Designing an antibody Fv against an acyl-CoA thioesterase

The target is an acyl-CoA thioesterase from the PVC group: MEKADTVRFDNYKVIKPEDLNHYGYLFGGKLLQWVDEFSWIAASIEFPNHSFVTLEMDKVEFRRSVRQGAILQFAIEKIYQGRASVKYQVKVFVKNDPAENHHEIFRTNVTFVSVDSNQKIRPIFTH

The starting Fv is: VH: QVQLVQSGAEVKKPGASVKVSCKAFGYTFTDHEIHWVRQAPGQGLEWVGWIYPGSGKTNYAQKFQGRVTMTRDTSISTAYMELSRLRSDDTAVYYCARSPKKSLYFDIWGQGTMVTVSS VL: DIQMTQSPSSVSASVGDRVTIACRASESVLIFLNWYQQRPGKAPQLLIYAASDLGSGVPSRFSGSGSGTDFTLTINSLQPEDFATYYCQQVNLDPLTFGGGTKLEIK

Predicted complex (target, then binder):
């Protein structure tokens, strides 16, 4: 496994009423959308002359409820780079609850593949 | 026409070194990776490493790290692979192959260079 | 390193037969899997890249499928010139690794 220089990226979201399910907690689908989006942004910033599509996301478990007004930190780090793929680990923390500060509430890995304008896979050029 | 032409067969004694050349024709030598692959008699293919002629950057399989050196001379469009401290199990045909910049495959292969290591 | 396991190691078949060769990776290589044909005494030649895309000039009787860890090369109507050894190659990560090969013998 070839490991490139580490890039760390943080994104934040405040949980608003439109993000909630009928029980008043964050929709799991919204969390996954932000996980994918923020990791794609990290890939696009690290490799600015490349286009990426999401190939896979690892195990997903929604074990914790998140309420309106929570501020989530999405901490993103590249953990793997192949010849035409990159994988980012995404950890999510609640930042504005003193009882839960620095608690990781979610973690997954997202894999992207590099594509051209026709969605054909192409190498990530590093030379 | 695009082709890779390799140097001739070599017979070496254990402990010696061998340097195989791979001359590129018909394309911009500095734009594409050159990979080296070997094949022992009756055996499968084994990747040795690559060089990018544009920068001279290399990557070697761990098995060969410390014994293999890949270089190039861009003025004559030629890549080289040198393998040192030869052993009898280094006896193989050594191929160079081009990996195009925008592709993930070896599209052009050299004809192979037989390296025989015997006492 | 990603190990590539091919099966069978050899196969005998008649002209006109359908032959299937399997390749398994020790970890996911996504679709970054190539197939090469090597005729006796010759350098390998590209058949399939990106798991399923035909190389230039490769006859349509060859096809590839699979993703992740499990891949298949199929020859749909075996011809006399198909007598060769076939190798899969993963190109996801360095070191680029090959399967052990499958020798196809014509009965």
């Amino acid at each position: 496994m070839e490991k490139a220089d580490t890039v760390r990226f943080d994104n934040y979201k405040v949980i608003k009423p439109e993000d909630l399910n009928h029980y008043g907690y964050l929709f799991g689908g919204k969390l996954l959308q932000w996980v994918d989006e923020f990791s794609w942004i990290a890939a696009s910033i690290e490799f600015p002359n490349h286009s990426f599509v999401t190939l896979e996301m690892d195990k997903v478990e929604f074990r914790r409820s998140v309420r309106q007004g929570a501020i989530l930190q999405f901490a993103i780090e590249k953990i793997y780079q192949g010849r035409a793929s990159v994988k980012y680990q995404v950890k999510v923390f609640v930042k504005n609850d003193p009882a839960e500060n620095h608690h990781e509430i979610f973690r997954t890995n997202v894999t992207f593949v590099s594509v051209d304008s026709n969605q054909k896979i192409r190498p990530i050029f590093t030379h | 026409q695009v082709q890779l032409v390799q140097s001739g067969a070599e017979v070496k004694k254990p402990g010696a070194s061998v340097k195989v050349s791979c001359k590129a024709f018909g394309y911009t030598f500095t734009d594409h990776e050159i990979h080296w692959v070997r094949q022992a008699p009756g055996q499968g293919l084994e990747w040795v490493g690559w060089i990018y002629p544009g920068s001279g950057k290399t990557n070697y399989a761990q098995k060969f790290q410390g014994r293999v050196t890949m270089t190039r001379d861009t003025s004559i469009s030629t890549a080289y692979m040198e393998l040192s401290r030869l052993r009898s199990d280094d006896t193989a045909v050594y191929y160079c192959a081009r990996s195009p910049k925008k592709s993930l495959y070896f599209d052009i292969w050299g004809q192979g260079t037989m390296v025989t290591v015997s006492s | 390193d990603i190990q590539m396991t091919q099966s069978p190691s050899s196969v005998s078949a008649s002209v006109g037969d359908r032959v299937t060769i399997a390749c398994r990776a020790s970890e996911s290589v996504l679709i970054f899997l190539n197939w090469y044909q090597q005729r006796p005494g010759k350098a390998p030649q590209l058949l399939i890249y990106a798991a399923s895309d035909l190389g230039s000039g490769v006859p349509s009787r060859f096809s590839g499928s699979g993703s992740g860890t499990d891949f298949t090369l199929t020859i749909n109507s075996l011809q006399p010139e198909d007598f060769a050894t076939y190798y899969c190659q993963q190109v996801n990560l360095d070191p680029l690794t090959f399967g052990g090969g499958t020798k196809l013998e014509i009965k």

The site combines strand residues, including Leu55, Tyr80, Ser85 and Val113, with loops carrying Arg83, Ala84 and the tail from Ile121 to His127. Binder residues are marked VH or VL, unmarked residues belong to the target, and numbering is sequential along each chain. Every structure and outcome here is computed, with none measured.

Problem: What happens when VL phenylalanine 32, in CDR-L1, changes to tryptophan?

Solution: The variant ranks far worse. Phenylalanine rests against Ala84, Val113 and Ile121, whereas tryptophan leaves the complex without a reliable model. The larger ring may not fit this hydrophobic patch.

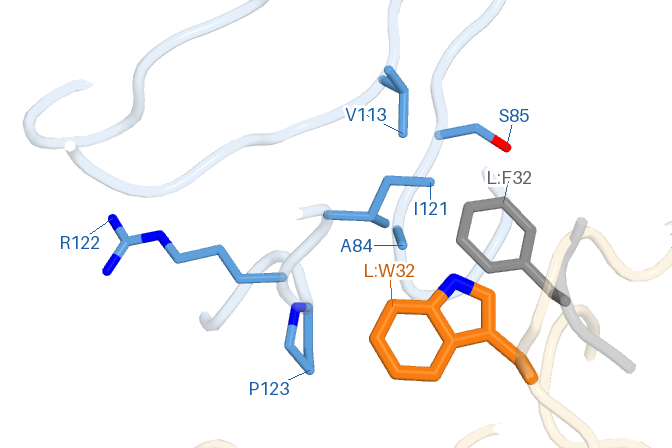
VL phenylalanine 32 (gray) to tryptophan (orange), with target residues including Ala84, Val113 and Ile121 in blue. These views use one predicted model apiece and draw its polar contacts as dashes; the discussion ignores those that don't recur across predictions.

Problem: How does VL asparagine 92 to glutamate, in CDR-L3, fare?

Solution: It ranks about the same and is set aside. Both residues hydrogen-bond to Tyr80 and Ser85 and pair backbones with Arg83. Glutamate's extra packing against Tyr80 brings no evident gain.

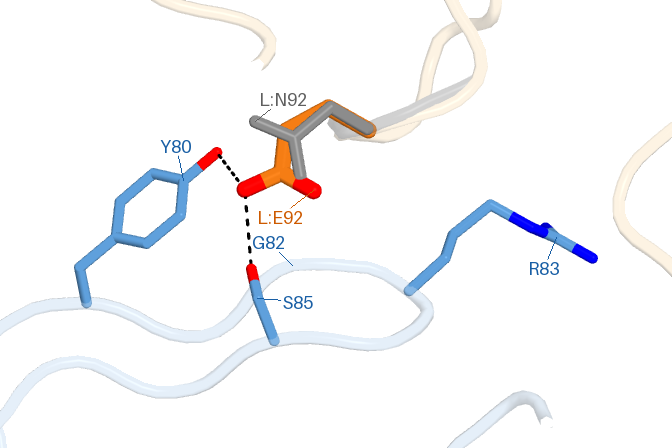
VL asparagine 92 to glutamate, beside Tyr80, Arg83 and Ser85.

Problem: What about VL phenylalanine 32 to methionine?

Solution: Predicted affinity rises, making this the baseline, the design on which further trials build. Methionine keeps Ala84 and Ile121 but loses Val113. A flexible hydrophobic chain may settle here more easily than a rigid ring.

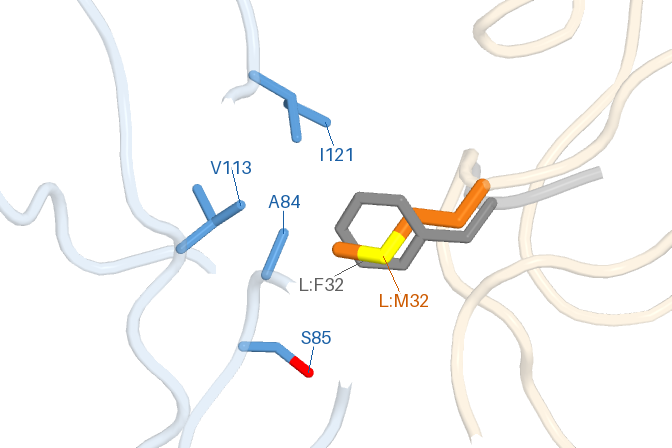
VL phenylalanine 32 to methionine, near Ala84, Val113 and Ile121.

Problem: What follows from VH tyrosine 52 to glycine in CDR-H2, with VH lysine 101 to glutamate in CDR-H3?

Solution: The pair is predicted to bind far worse. Both original residues lie against Phe125; glycine loses touch and glutamate only grazes it. VL Asn92 also loses its hydrogen bonds to Tyr80 and Ser85, suggesting a wider disturbance.

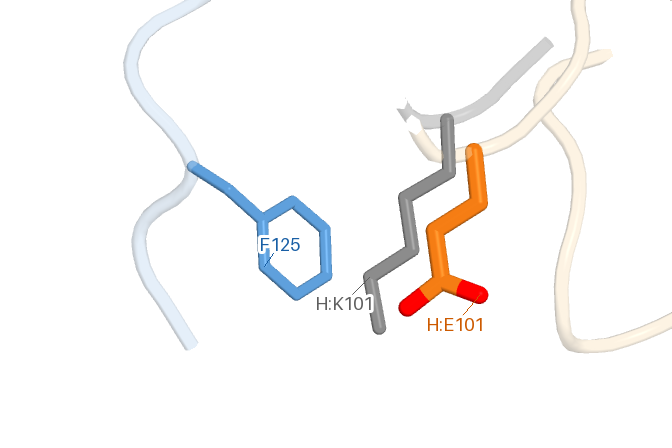
VH lysine 101 to glutamate, with Phe125.

Problem: How do VH serine 99 to glutamate and VH serine 103 to arginine, both in CDR-H3, compare?

Solution: The variant ranks better and becomes the baseline. VH Ser99 has no lasting partner and VH Ser103 only brushes Pro123, while their replacements form salt bridges with Arg83 and Asp116, respectively. Longer reach plausibly helps, though neither mutation is tested alone.

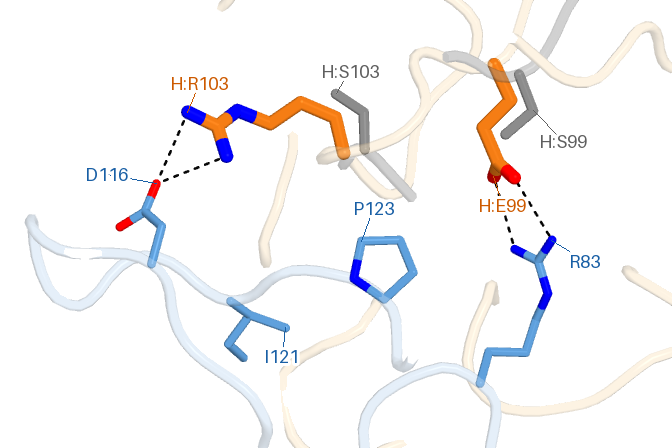
VH serine 99 to glutamate and VH serine 103 to arginine, with Arg83, Asp116 and Pro123.

Problem: What does VL proline 95 to histidine do in CDR-L3?

Solution: Predicted affinity holds roughly level, and the baseline stays. Neither residue steadily engages the target, although VH Leu104 gains contact with Ala84.

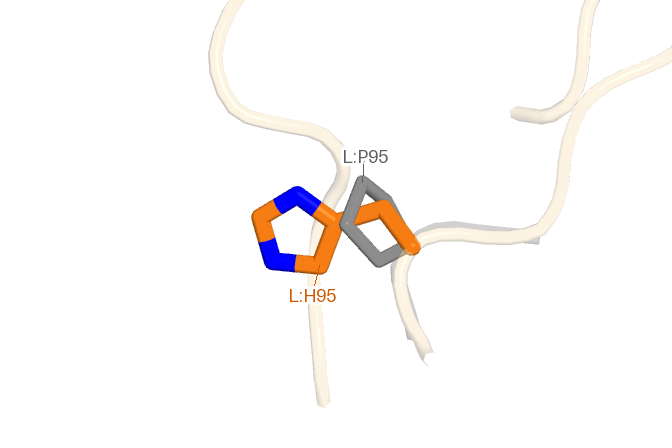
VL proline 95 to histidine, with no target residue near enough to draw.

Problem: What comes of VH histidine 35 to asparagine in CDR-H1, VH leucine 104 to isoleucine in CDR-H3 and VL leucine 96 to lysine in CDR-L3?

Solution: Predicted affinity falls. All three original residues touch Arg83, the histidine only faintly. Asparagine loses contact, isoleucine keeps Pro123 but trades Arg83 for Ile121, and lysine puts a positive charge beside Arg83. Salt bridges from VH Arg103 to Asp116 and VL Asp94 to Arg83 disappear. Repulsion may contribute.

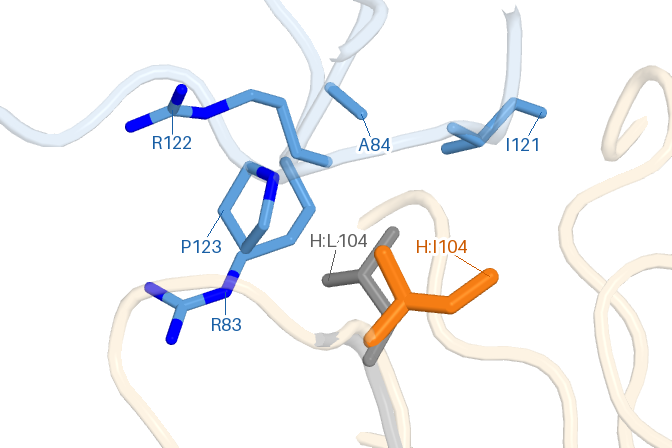
VH leucine 104 to isoleucine, near Arg83, Ile121 and Pro123.

Problem: Where does VH glutamate 99 to tyrosine rank?

Solution: It roughly ties, so glutamate remains. Packing against Arg83 replaces the salt bridge. The VH Arg103 bridge and some VL packing also go, perhaps offset by new packing from VH Glu33 and VH Leu104. Neither bridge appears indispensable.

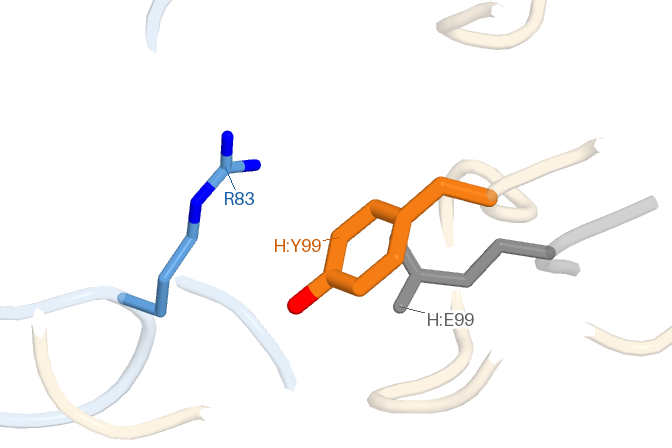
VH glutamate 99 to tyrosine, beside Arg83.

Problem: What happens with VH tyrosine 52 to threonine, VH lysine 101 to valine and VL methionine 32 to tryptophan?

Solution: This trial is far inferior by the score. The original residues cover Phe125, His127, Ala84 and Ile121, but the variant cannot be placed reliably. Given its earlier result alone, tryptophan is a likely contributor.

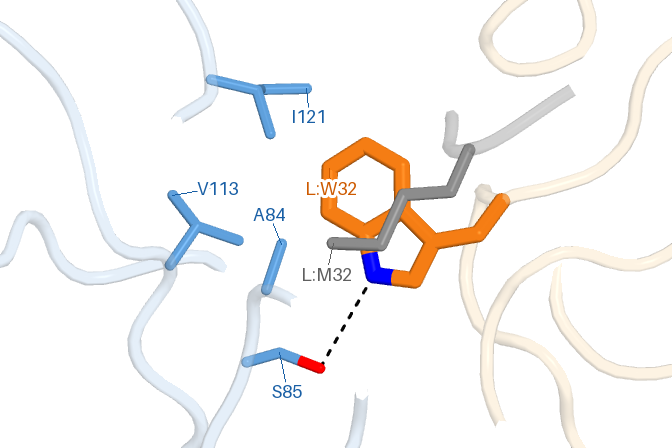
VL methionine 32 to tryptophan, with Ala84, Val113 and Ile121.

Problem: How does VL leucine 93 to threonine, in CDR-L3, fare?

Solution: The ranking is essentially unchanged, and leucine stays. A hydrogen bond to Tyr80 replaces packing against it, apparently an even trade.

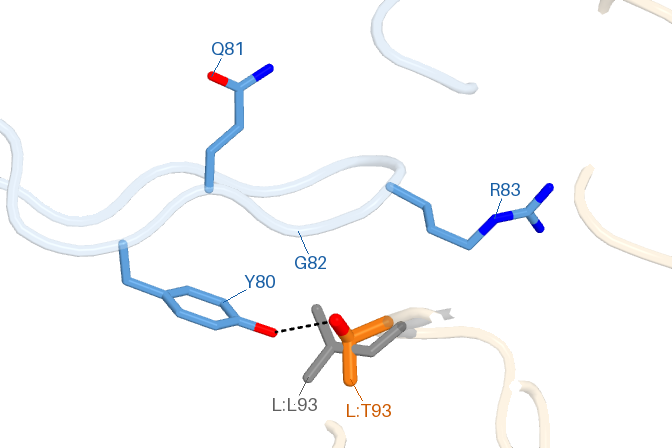
VL leucine 93 to threonine, near Tyr80 and Arg83.

Problem: What about VH leucine 104 to glycine, with VL aspartate 53 to glutamate in CDR-L2 and VL valine 91 to phenylalanine in CDR-L3?

Solution: Predicted affinity falls sharply. In the baseline, the leucine meets Arg83 and Pro123, the aspartate pairs with Lys120, and the valine skims Arg83. No dependable arrangement emerges for the variant, so lost packing and crowding are only possible explanations.

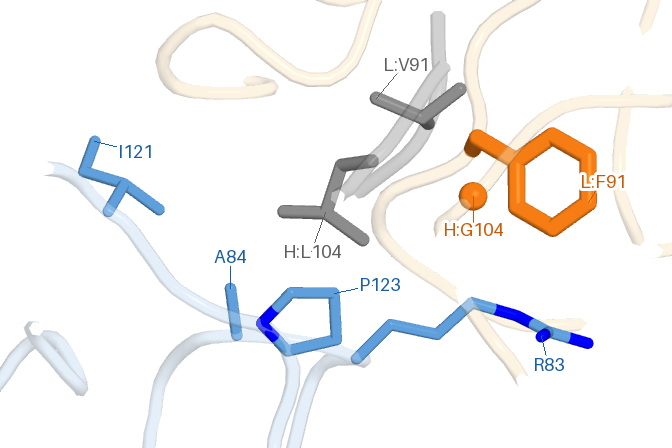
VH leucine 104 to glycine and VL valine 91 to phenylalanine, around Arg83, Ala84 and Pro123.

Problem: What follows from VH glutamate 33 to lysine in CDR-H1, VH tyrosine 52 to leucine and VH glutamate 99 to arginine?

Solution: The design ranks far worse. Both glutamates originally pair with Arg83, while the tyrosine lies against Phe125 and His127. The new geometry is uncertain, but reversing both charges probably repels Arg83.

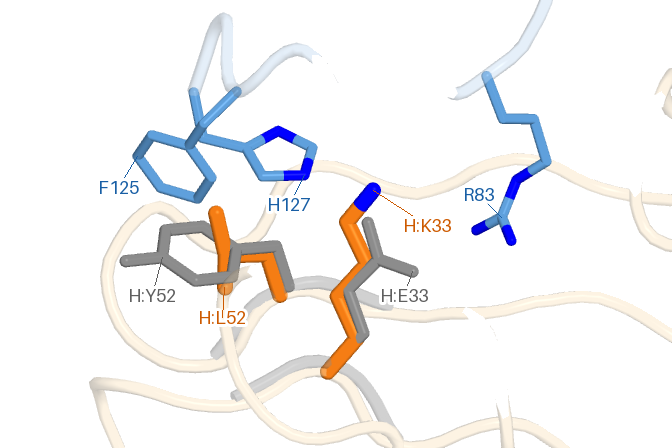
VH glutamate 33 to lysine and VH tyrosine 52 to leucine, overlaid on the earlier design's pose with Arg83, Phe125 and His127.

Problem: How do VH tryptophan 50 to glutamine in CDR-H2, VH glutamate 99 to tryptophan and VL methionine 32 to tyrosine fare together?

Solution: The variant is predicted to bind much worse. The replaced residues contact His127, Arg83, Ala84 and Ile121, and no trustworthy model shows what their successors do. The new rings might crowd the interface, but no single cause is isolated.

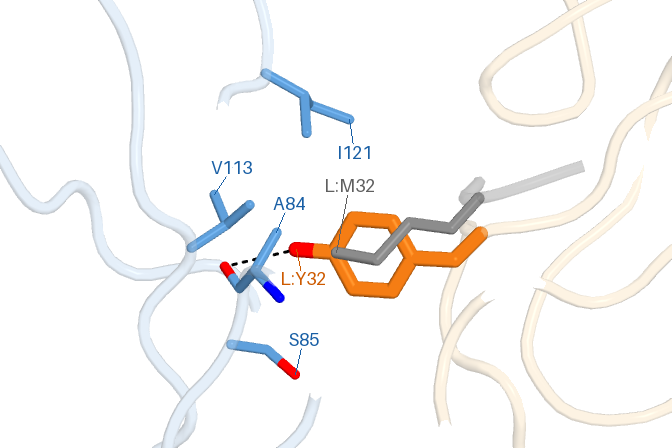
VL methionine 32 to tyrosine, near Ala84, Val113 and Ile121.

Problem: What does VL asparagine 92 to glutamate do on the present baseline?

Solution: It is superior by the score and is carried forward. Here asparagine bonds to Tyr80 and the Arg83 backbone but no longer to Ser85. Glutamate keeps those bonds, restores the missing one and adds packing against Tyr80. Having a bond to restore may explain why it now helps.

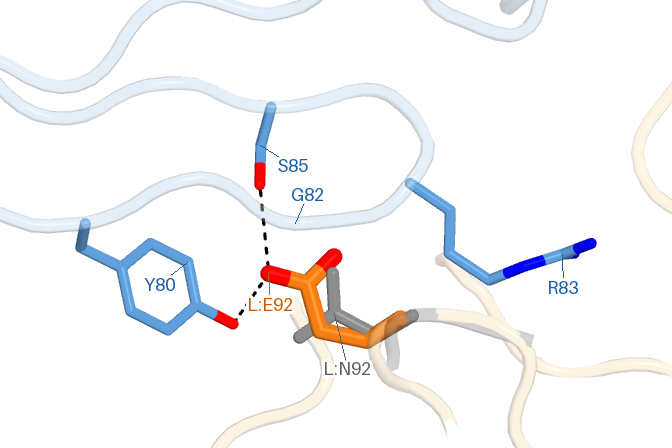
VL asparagine 92 to glutamate, with Tyr80, Arg83 and Ser85.

Problem: What is the effect of VH lysine 102 to aspartate, in CDR-H3?

Solution: Predicted affinity hardly moves, and lysine stays. The mutation removes a positive charge near Arg122, but aspartate only brushes Ile121, Arg122 and Pro123. VH Lys101 also loses Phe125, possibly cancelling any benefit.

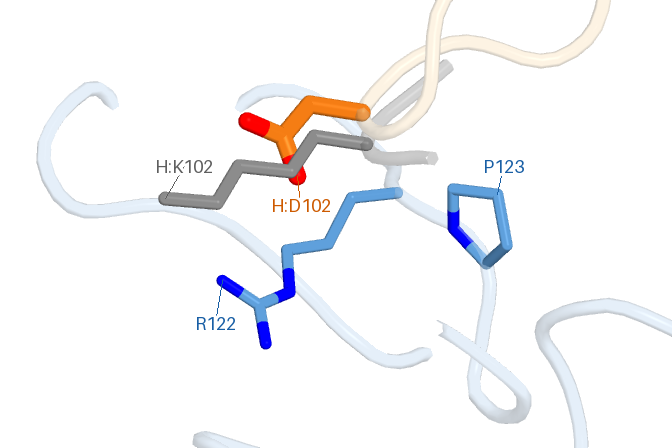
VH lysine 102 to aspartate, beside Arg122 and Pro123.

Problem: Where does VL leucine 30 to valine, in CDR-L1, rank?

Solution: It ranks worse and is dropped. Both side chains sit against Leu55, so the contacts do not explain the loss.

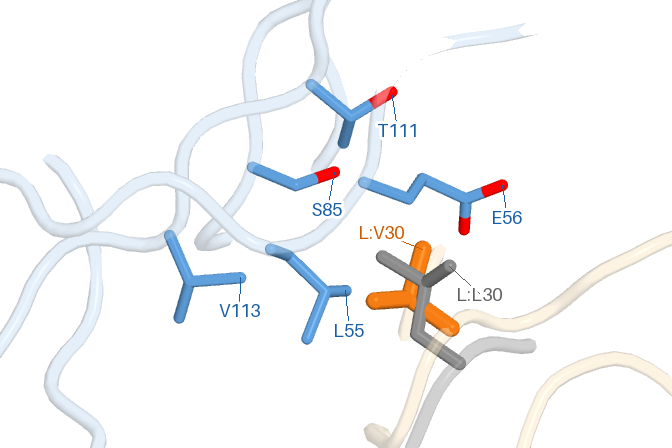
VL leucine 30 to valine, near Leu55, Ser85 and Val113.

Problem: What if VL leucine 30 to valine accompanies VL proline 95 to histidine and the framework mutation VL tyrosine 49 to threonine?

Solution: The trio is predicted to bind better and becomes the baseline. Valine now touches Ser85 as well as Leu55, and VL Ile31 also reaches Leu55. VH Glu33 loses its Arg83 bridge, while VH Tyr52 and VH Lys101 leave Phe125. VL positions 49 and 95 have no lasting target contact before or after. The gain seems to depend on the combination, for reasons the contacts leave unclear.

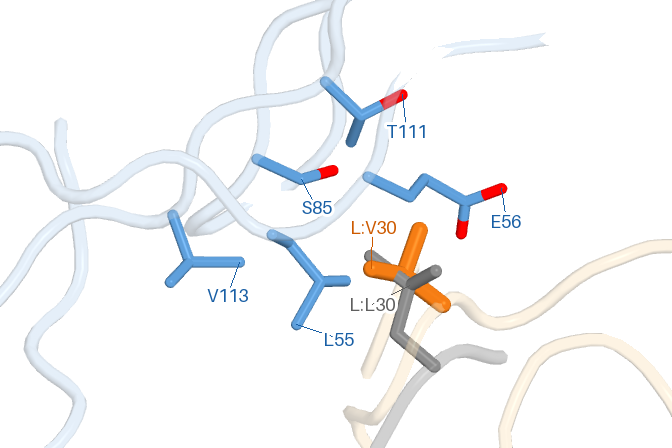
VL leucine 30 to valine, with Leu55, Ser85 and Thr111.

This design is the overall best, ranking far better than the start with a confidently modelled interface: VH: QVQLVQSGAEVKKPGASVKVSCKAFGYTFTDHEIHWVRQAPGQGLEWVGWIYPGSGKTNYAQKFQGRVTMTRDTSISTAYMELSRLRSDDTAVYYCAREPKKRLYFDIWGQGTMVTVSS VL: DIQMTQSPSSVSASVGDRVTIACRASESVVIMLNWYQQRPGKAPQLLITAASDLGSGVPSRFSGSGSGTDFTLTINSLQPEDFATYYCQQVELDHLTFGGGTKLEIK

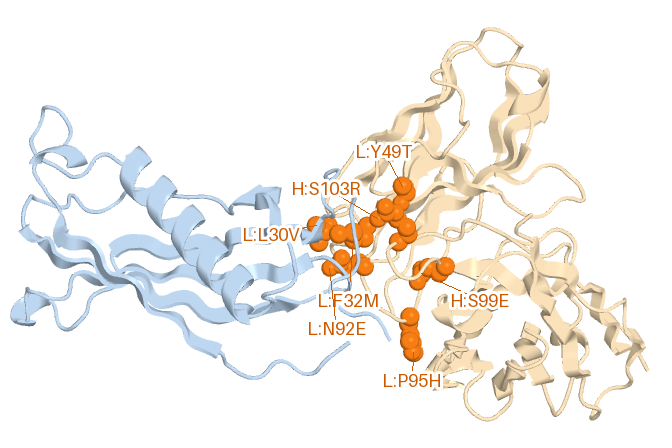
The whole final complex, with the target pale blue, the binder pale orange and side chains that differ from the start as orange spheres.

The predictions favor hydrophobic side chains at VL 30, 31 and 32 against Leu55, Ala84, Val113 and Ile121. Methionine is preferred at VL 32, while valine at VL 30 is favored only alongside VL Thr49 and VL His95. In the later designs, VL Glu92 suits the hydroxyl groups of Tyr80 and Ser85.

Around Arg83, they favor acidic or packing partners: glutamate at VH 99, or tyrosine about equally, and leucine at VH 104. VH Arg103 complements Asp116, and the aromatic VH Trp50 and VH Tyr52 join VH Glu33 in holding His127.

The clearest thing to avoid is tryptophan at VL 32. On the evidence of combined mutations only, the predictions also disfavor tyrosine there, positive charges near Arg83, and stripping the large side chains from VH 50, 52 or 104.